Sequence variants of a nanobody against an R3H domain-containing protein

The target is an R3H domain-containing protein from Acidobacteriota.

Target sequence: MSNAKKYTVEAYGPRIEQFLGDLVAKAGLELGFTVTPGVSLHPEIENPELMVKFTGKDIDMLLENRAELMLALEHLTLELLRVPSEEHSLVCFDANDYRLLRMEELRLSALAAAERVKKTGEPFRFSPMTSRERRIVHMALRGETELTSESFGTGPTRQVVIYLAGQPKPNIPLLPAPPPRRPFGAPPTERSRDERGDRDRRDRGPRRGPRPRRDE

Starting nanobody sequence: EVQLVESGGGLVQAGGSLRLFCAASGFIFSIFNMAWLRQAPGKRREWVADINFDGSTNYADSVKDRFTISRDNAKNTVSLQMNSLKPEDTAIYFCARQMFLNFPLSDSNLWALDYWGQGTQVTVSS

Folding the sequences together gives this model.
Amino acid sequence: MSNAKKYTVEAYGPRIEQFLGDLVAKAGLELGFTVTPGVSLHPEIENPELMVKFTGKDIDMLLENRAELMLALEHLTLELLRVPSEEHSLVCFDANDYRLLRMEELRLSALAAAERVKKTGEPFRFSPMTSRERRIVHMALRGETELTSESFGTGPTRQVVIYLAGQPKPNIPLLPAPPPRRPFGAPPTERSRDERGDRDRRDRGPRRGPRPRRDE
Amino acid sequence: EVQLVESGGGLVQAGGSLRLFCAASGFIFSIFNMAWLRQAPGKRREWVADINFDGSTNYADSVKDRFTISRDNAKNTVSLQMNSLKPEDTAIYFCARQMFLNFPLSDSNLWALDYWGQGTQVTVSS
């Protein structure tokens, strides 16, 4: 019996299909997608009412860099549909079972980190991750009475830290803002100091290594 | 924060050997599968080799029997021994972490690699 489901294929499917179809076509991406009712396999983590599932040759572009493009498309779509931020978890994008595979990895990582903290006494800090990913880690550690898990930082730098229960809260330095993201396949640039050297032909700063103008 | 730092690249004559290293930090290294990839100028990034958390290995056909991937969980390192090098092995080589445990890598599923190093240049002269 239906009640309380706000995000249905009938109500939102055509709008999602129009927006994503136009965006995918204009971007020249070889992607298809379907809008289906959500399935709640792990209700403690999420209970999606609506799922958008991608297929096609360009799935790699969606899923690279921890699904950066797919999550960006998800956020943009939800903003255009005026979905309140507290309801964003009710409409989920997926491809190739990424959400399930990522959850399984995070659970294993959380348990391994918990064992390491219990053995060493040293706090363990995860890399920054999404709010869904942080929830998965916290829920995996829910029964660990010897440990405390806590999120630190704000926005894109927010990260989970695990430490022994009863210990003082660790002093965690805030991470700097990340550099602009690059598309699939692009390594982080090995930007040489040479760019500055060209502008600084007369500058021989010590941090430049063997820039010749200083030596001259 | 997860960091992967490659080293050991350089210029080498055809038929020579080189050993690459990848230093990993910021995660529980022993439970992750790790991979080496490469990208030649003007070409797509391609998978070279990977090593599972249990030590089992897989190789691309183009490097099989010439390259050996290995790991040292005590030092949090992955290595790639490259023998009988050819000019077509010239590329930037990247160390990467595989996101999933039971997921065979190929050139068509590199999205399963969630963190990448900066890369190290290997140049093989003829």

All structures are computed rather than measured, so every effect on binding is a prediction.

Trial 1 makes the edit I31L in the binder's CDR1 loop, where I31 rests against L108 and A112 on a target helix. Introducing I31L lowers the predicted affinity relative to the parent sequence, meaning the best design so far. The binder shifts, and L31 keeps target A112 but loses L108. The two side chains are equal in size, so the difference probably lies in their branching. The edit is dropped.

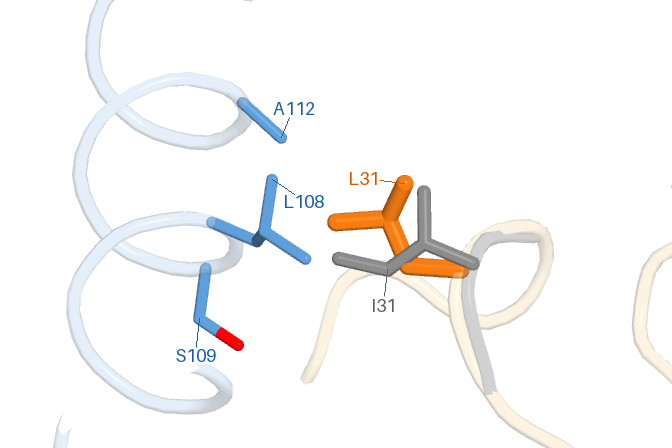
I31L beside target L108, S109 and A112, with the old binder overlaid on the new pose, the old side chain in gray, the new in orange and target residues in blue. Dashes in these pictures mark polar contacts in a single prediction; some don't hold up in repeat predictions, and the text doesn't count them.

Trial 2 makes L101P in CDR3, replacing a leucine that lies against target L108. The variant is predicted to outperform the parent sequence, and it becomes the new parent. The pose changes, and P101 only grazes L108. Since direct contact shrinks, the benefit may come from removing an awkwardly placed side chain or from altering the loop's shape.

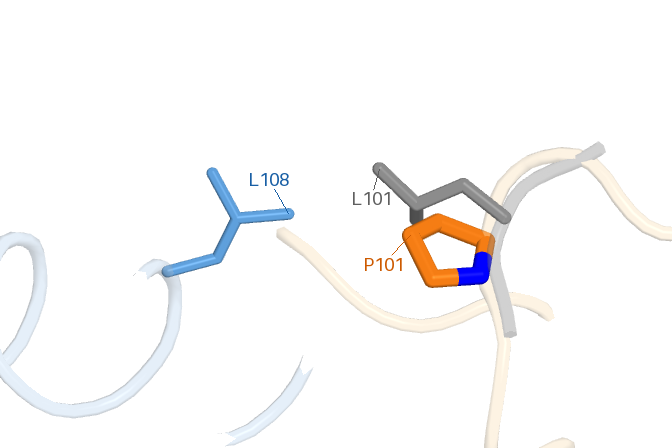
L101P beside target L108.

Trial 3 combines two edits, I31Y/F100M. In the parent sequence, I31 touches target L108, S109 and A112, while F100 in CDR3 lies against target Y98, L101 and R102. The pair yields a binder expected to grip the target far less firmly, and neither edit is kept. Y31 retains only target A112, and M100 moves to E105 and L108. Binder R97 and D114 gain salt bridges to target E105 and R102, respectively, although D114 also nears the negatively charged E105. Extra bulk at position 31 or loss of the ring at position 100 could be responsible, but the trial cannot separate them.

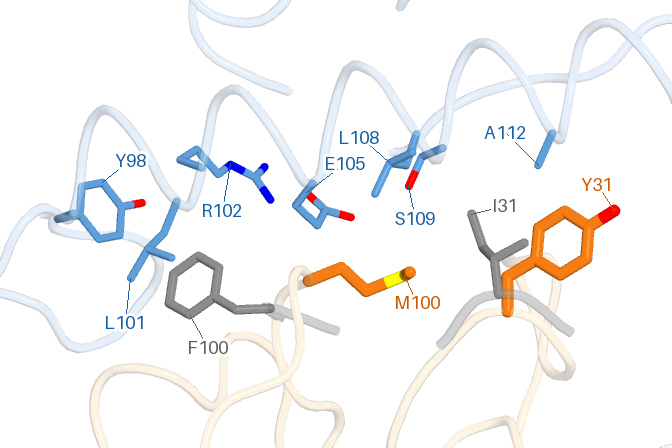
I31Y/F100M with target Y98, L101, R102, E105, L108, S109 and A112.

Trial 4 makes I31H alone, again replacing the isoleucine that meets target L108, S109 and A112. Introduced into the parent sequence, I31H produces a large loss in predicted binding and is discarded. The binder repositions, with H31 touching only target A112. Like leucine and tyrosine before it, histidine loses L108, and its polar ring is probably a poor partner for this mostly nonpolar stretch of helix.

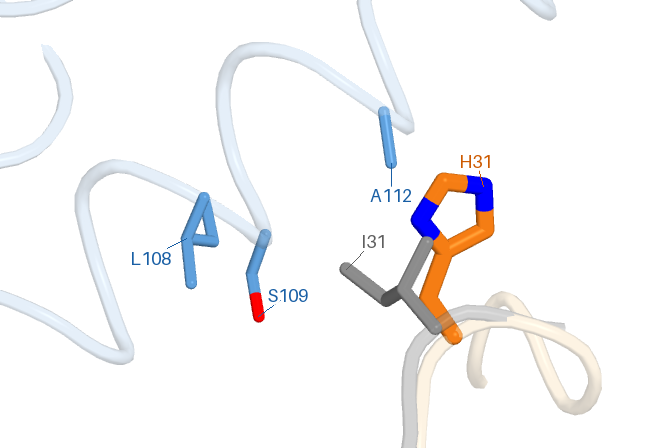
I31H with target L108, S109 and A112.

Trial 5 makes F32S in CDR1, where the phenylalanine leans on target E105. With this edit, predicted binding worsens, so F32 stays. The pose moves, and S32 has no lasting contact with the target. An aromatic ring can cover the nonpolar stem of a glutamate side chain, whereas serine is probably too short to reach it.

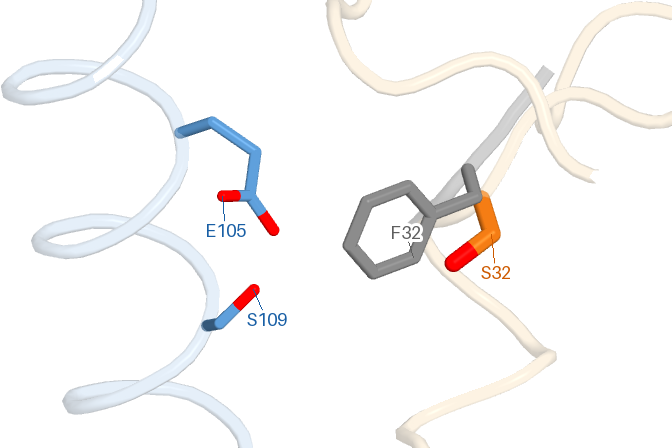
F32S with target E105 and S109.

Trial 6 makes P101S, replacing the proline that brushes target L108. Introducing P101S leaves the predicted affinity about the same, and the parent sequence keeps proline. S101 makes no consistent target contact. In the adjusted pose, binder D114 gains a salt bridge to target R102 but also approaches the like-charged E105. Because serine does about as well as proline, the earlier gain at this position more likely reflects removal of leucine than stiffening of the loop.

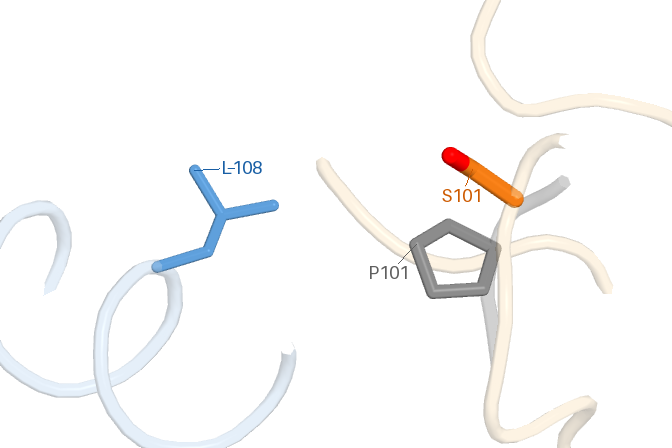
P101S beside target L108.

Trial 7 makes D107W at a CDR3 position with no stable target contact. The variant roughly matches the parent sequence in predicted binding and is not carried forward. Although the binder shifts, W107 finds no steady partner either. Tolerance of so large a change in size and charge suggests that this side chain contributes little to the interface.

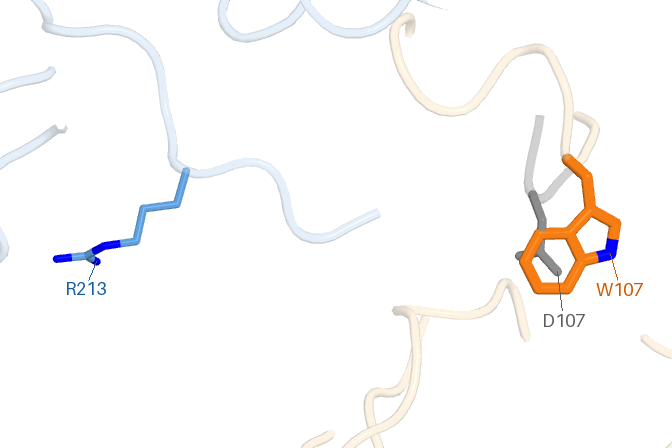
D107W with target R213.

Trial 8 makes I28D in CDR1. I28 sits among target A112, A113 and R116 on the helix and F124 in a nearby loop. I28D yields a binder predicted to hold the target far less firmly than the parent sequence, and it is rejected. The variant cannot be placed reliably on the target, so its contacts are unknown. A likely explanation is the cost of burying a charge against alanine and phenylalanine side chains, even with R116 nearby.

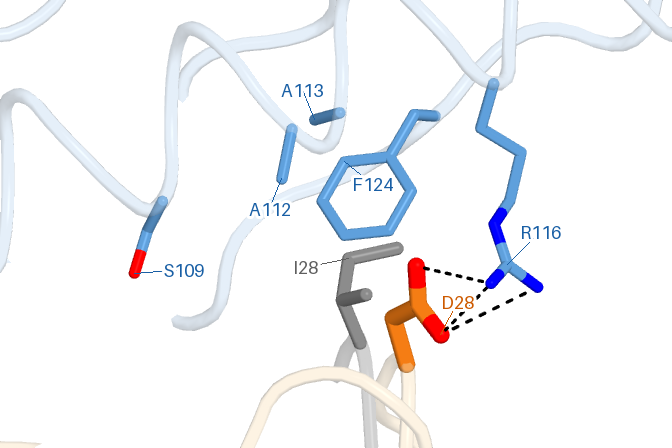
I28D with target S109, A112, A113, R116 and F124.

Trial 9 makes I28L in the same patch of target A112, A113, R116 and F124. Placed in the parent sequence, I28L produces a loss in computed binding, so isoleucine remains. L28 touches the same residues in a shifted pose, and binder R97 moves away from the like-charged target R102. These contacts do not explain the loss, though isoleucine's branching close to the backbone may fill the patch more snugly.

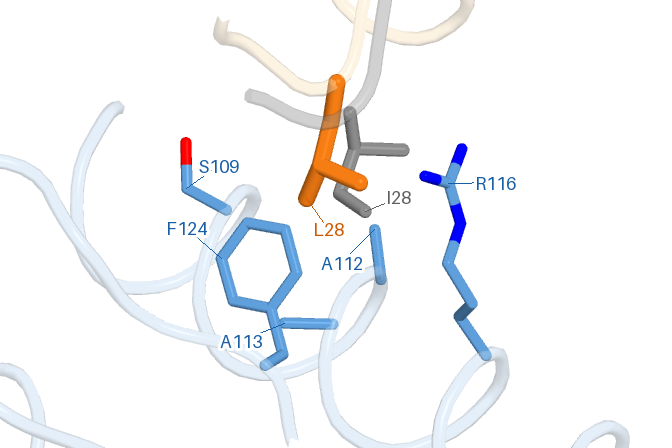
I28L with target S109, A112, A113, R116 and F124.

Trial 10 makes A112L at the binder's own A112, a CDR3 residue with no regular target contact. Here predicted binding improves, and the edit joins L101P in the parent sequence. L112 does not engage the target steadily either, but the pose changes so that binder M99 and F100 both lie against target E105. Binder D114 also comes near that glutamate, a potentially repulsive pairing. The benefit appears indirect, perhaps because leucine supports a CDR3 shape that fits the helix better.

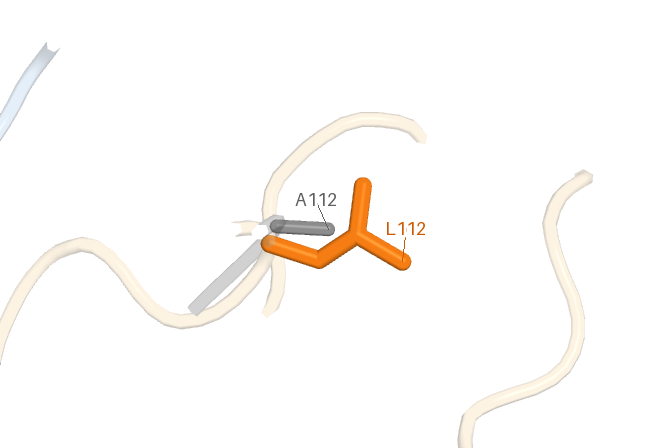
Binder edit A112L, with no target residue close enough to be drawn.

Trial 11 combines I31L/F53I. I31 now touches target S109 and A112, while F53 in CDR2 has no persistent target contact. Introducing the pair raises the predicted affinity, and both edits are carried forward. In the new pose, L31 touches only target S109. Binder F100 gains a backbone hydrogen bond to target E105 and binder W111 reaches target E64, while binder M99 leaves E105. I31L alone is unfavorable in trial 1, but the parent sequence has since changed and F53I is not tested alone, so neither edit can take the credit.

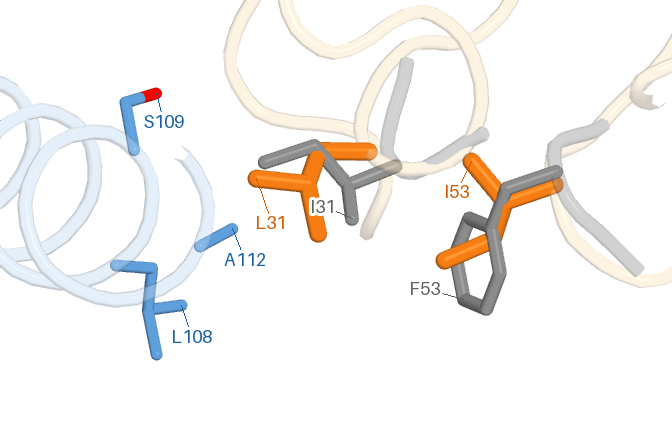
I31L/F53I with target L108, S109 and A112, the old binder overlaid on the new pose.

Trial 12 makes F32Y, adding a hydroxyl to the ring that rests on target E105. In predicted binding, the variant stands about level with the parent sequence, which retains F32. Y32 preserves the packing and forms a hydrogen bond to E105. As the pose adjusts, binder R97 gains a salt bridge to the same glutamate, while binder F100 loses its backbone hydrogen bond to it. These gains and losses plausibly offset one another.

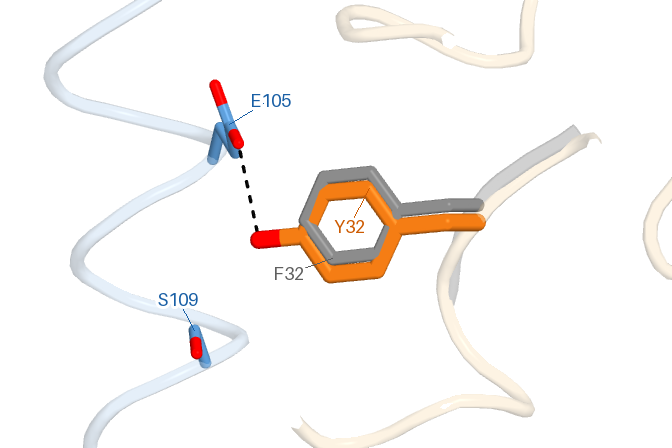
F32Y with target E105 and S109.

Trial 13 makes L113S in CDR3, at a leucine without sustained target contact. L113S yields a binder expected to grip far less firmly than the parent sequence, and it is set aside. S113 has no steady partner on the target either, but the interface rearranges. Binder F100 loses target Y98 and R102 and its hydrogen bond to E105, while binder L31, M99 and W111 pick up target A112, R102 and L101, respectively. The leucine may brace CDR3 from within, a role that a small polar side chain would fill poorly.

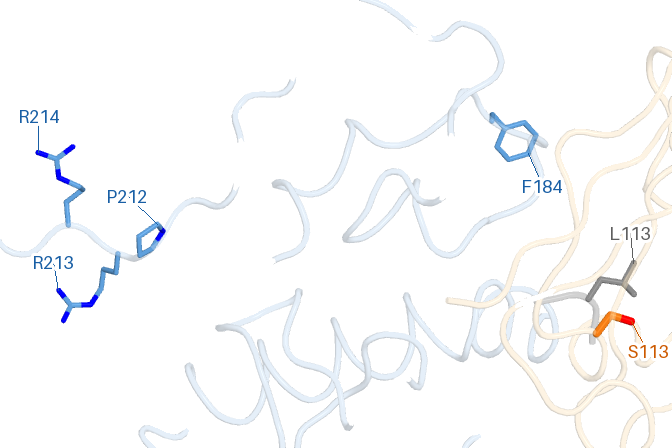
L113S with target F184, P212, R213 and R214.

Trial 14 makes I28W, replacing the isoleucine nestled against target A112, A113, R116 and F124. Introduced into the parent sequence, I28W produces a large predicted loss in binding and is not retained. No dependable pose emerges from which to read new contacts. Tryptophan is probably too bulky for the patch, which, given the aspartate and leucine results, appears to select for shape as well as nonpolar character.

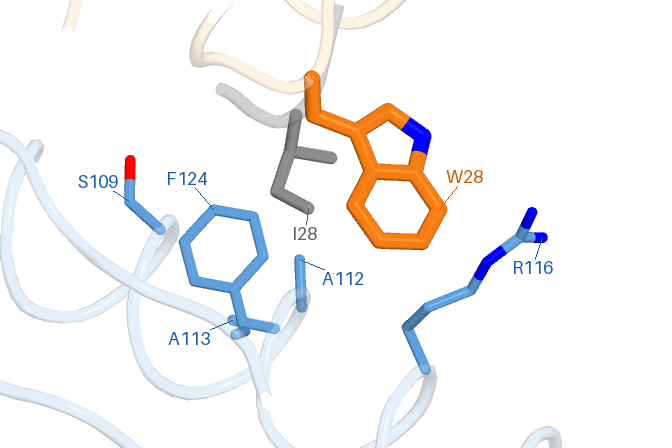
I28W with target S109, A112, A113, R116 and F124.

Trial 15 makes W111E in CDR3, where the tryptophan lies across target D60, L63 and E64. Predicted binding worsens sharply with this edit, and W111 is kept. The variant's placement is too uncertain to assign contacts. Glutamate removes the broad ring that covers L63 and would bring a negative charge close to D60 and E64, so lost packing and repulsion may both contribute.

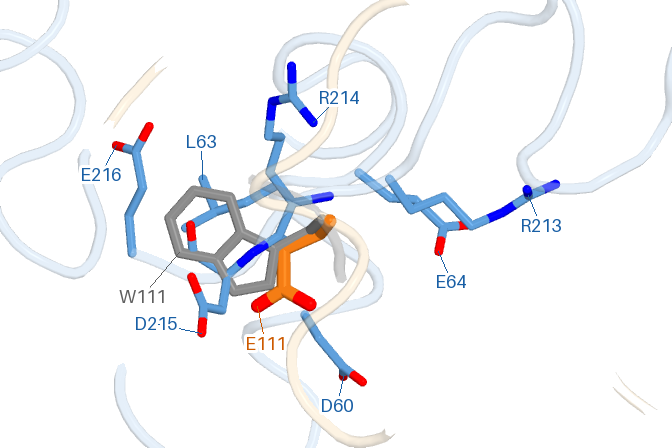
W111E overlaid on the parent's pose, with target D60, L63, E64 and R213 through E216.

Trial 16 makes D114W in CDR3. D114 lies against target R66 and forms a hydrogen bond to it through its backbone. Introducing D114W greatly lowers the predicted affinity, and the parent sequence is unchanged. W114 keeps both interactions with R66 and also reaches target Y98, L101, R102 and E105. In the altered pose, binder M99 and F100 leave target Y98 and gain target L101 and L108, respectively. Binder L31 loses target S109, and binder R97 forms a salt bridge with target E105. The tryptophan seems to take over the surface that F100 occupies, adding contacts at the expense of a better arrangement.

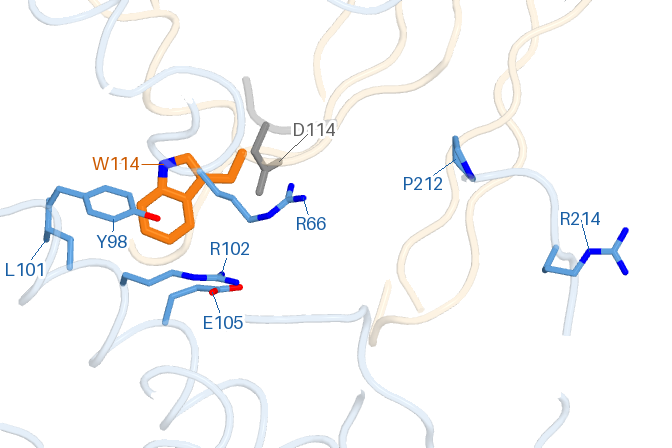
D114W with target R66, Y98, L101, R102, E105, P212 and R214.

Trial 17 makes L113W, again at the CDR3 leucine that has no steady partner on the target. The variant is predicted to underperform the parent sequence by a wide margin and is dropped. W113 gains no stable target contact, and the binder shifts. Binder L31 loses target S109, and binder F100 loses both its packing and its hydrogen bond with target E105, although binder R97 gains a salt bridge there. Serine and tryptophan both disturb F100, suggesting that position 113 needs a medium-sized nonpolar side chain to support the loop.

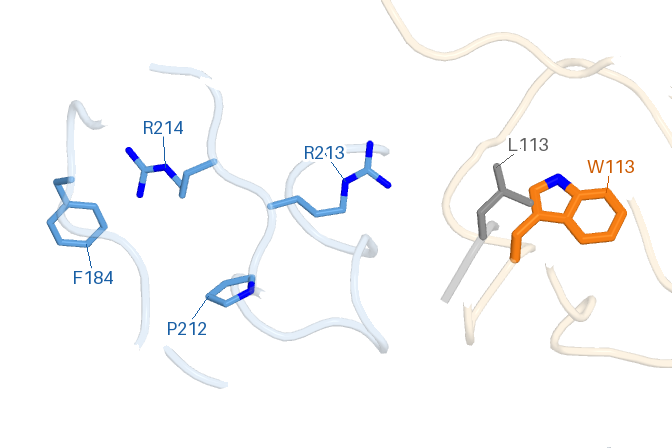
L113W with target F184, P212, R213 and R214.

The best design overall is that of trial 11, which carries I31L/F53I/L101P/A112L. Its predicted binding is far better than that of the starting sequence, and its interface is modeled with confidence.

Final nanobody sequence: EVQLVESGGGLVQAGGSLRLFCAASGFIFSLFNMAWLRQAPGKRREWVADINIDGSTNYADSVKDRFTISRDNAKNTVSLQMNSLKPEDTAIYFCARQMFPNFPLSDSNLWLLDYWGQGTQVTVSS

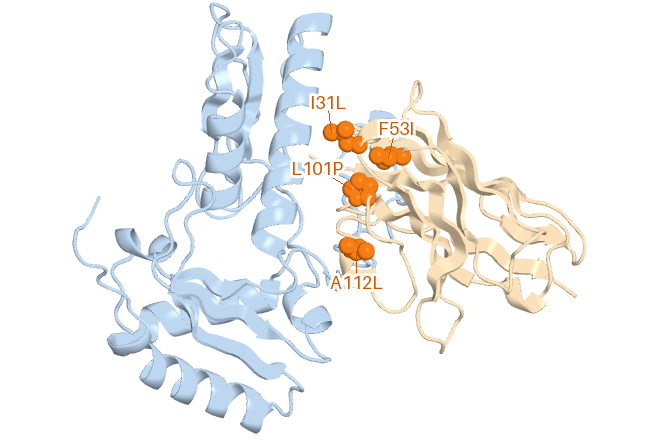
The whole final complex, with the target in pale blue, the binder in pale orange and the side chains that differ from the start as orange spheres.

The predictions favor a binder that lays well-fitted nonpolar and aromatic side chains along the target's helices. In CDR1, they favor isoleucine at position 28 against target A112, A113, R116 and F124, and phenylalanine or tyrosine at position 32 against target E105. Position 31 does best with an aliphatic residue, with leucine favored only alongside F53I in the later background. In CDR3, the modeled interface rests on F100 against target Y98, L101, R102 and E105, on W111 against target D60, L63 and E64, and on the compact D114 against target R66.

Behind these contacts, the predictions favor proline or serine at binder position 101 and leucine at positions 112 and 113, probably for the loop shape they allow. They disfavor acidic residues at binder positions 28 and 111, histidine at 31, serine at 32 or 113, and tryptophan at 28, 113 or 114, even where the larger side chain touches more of the target.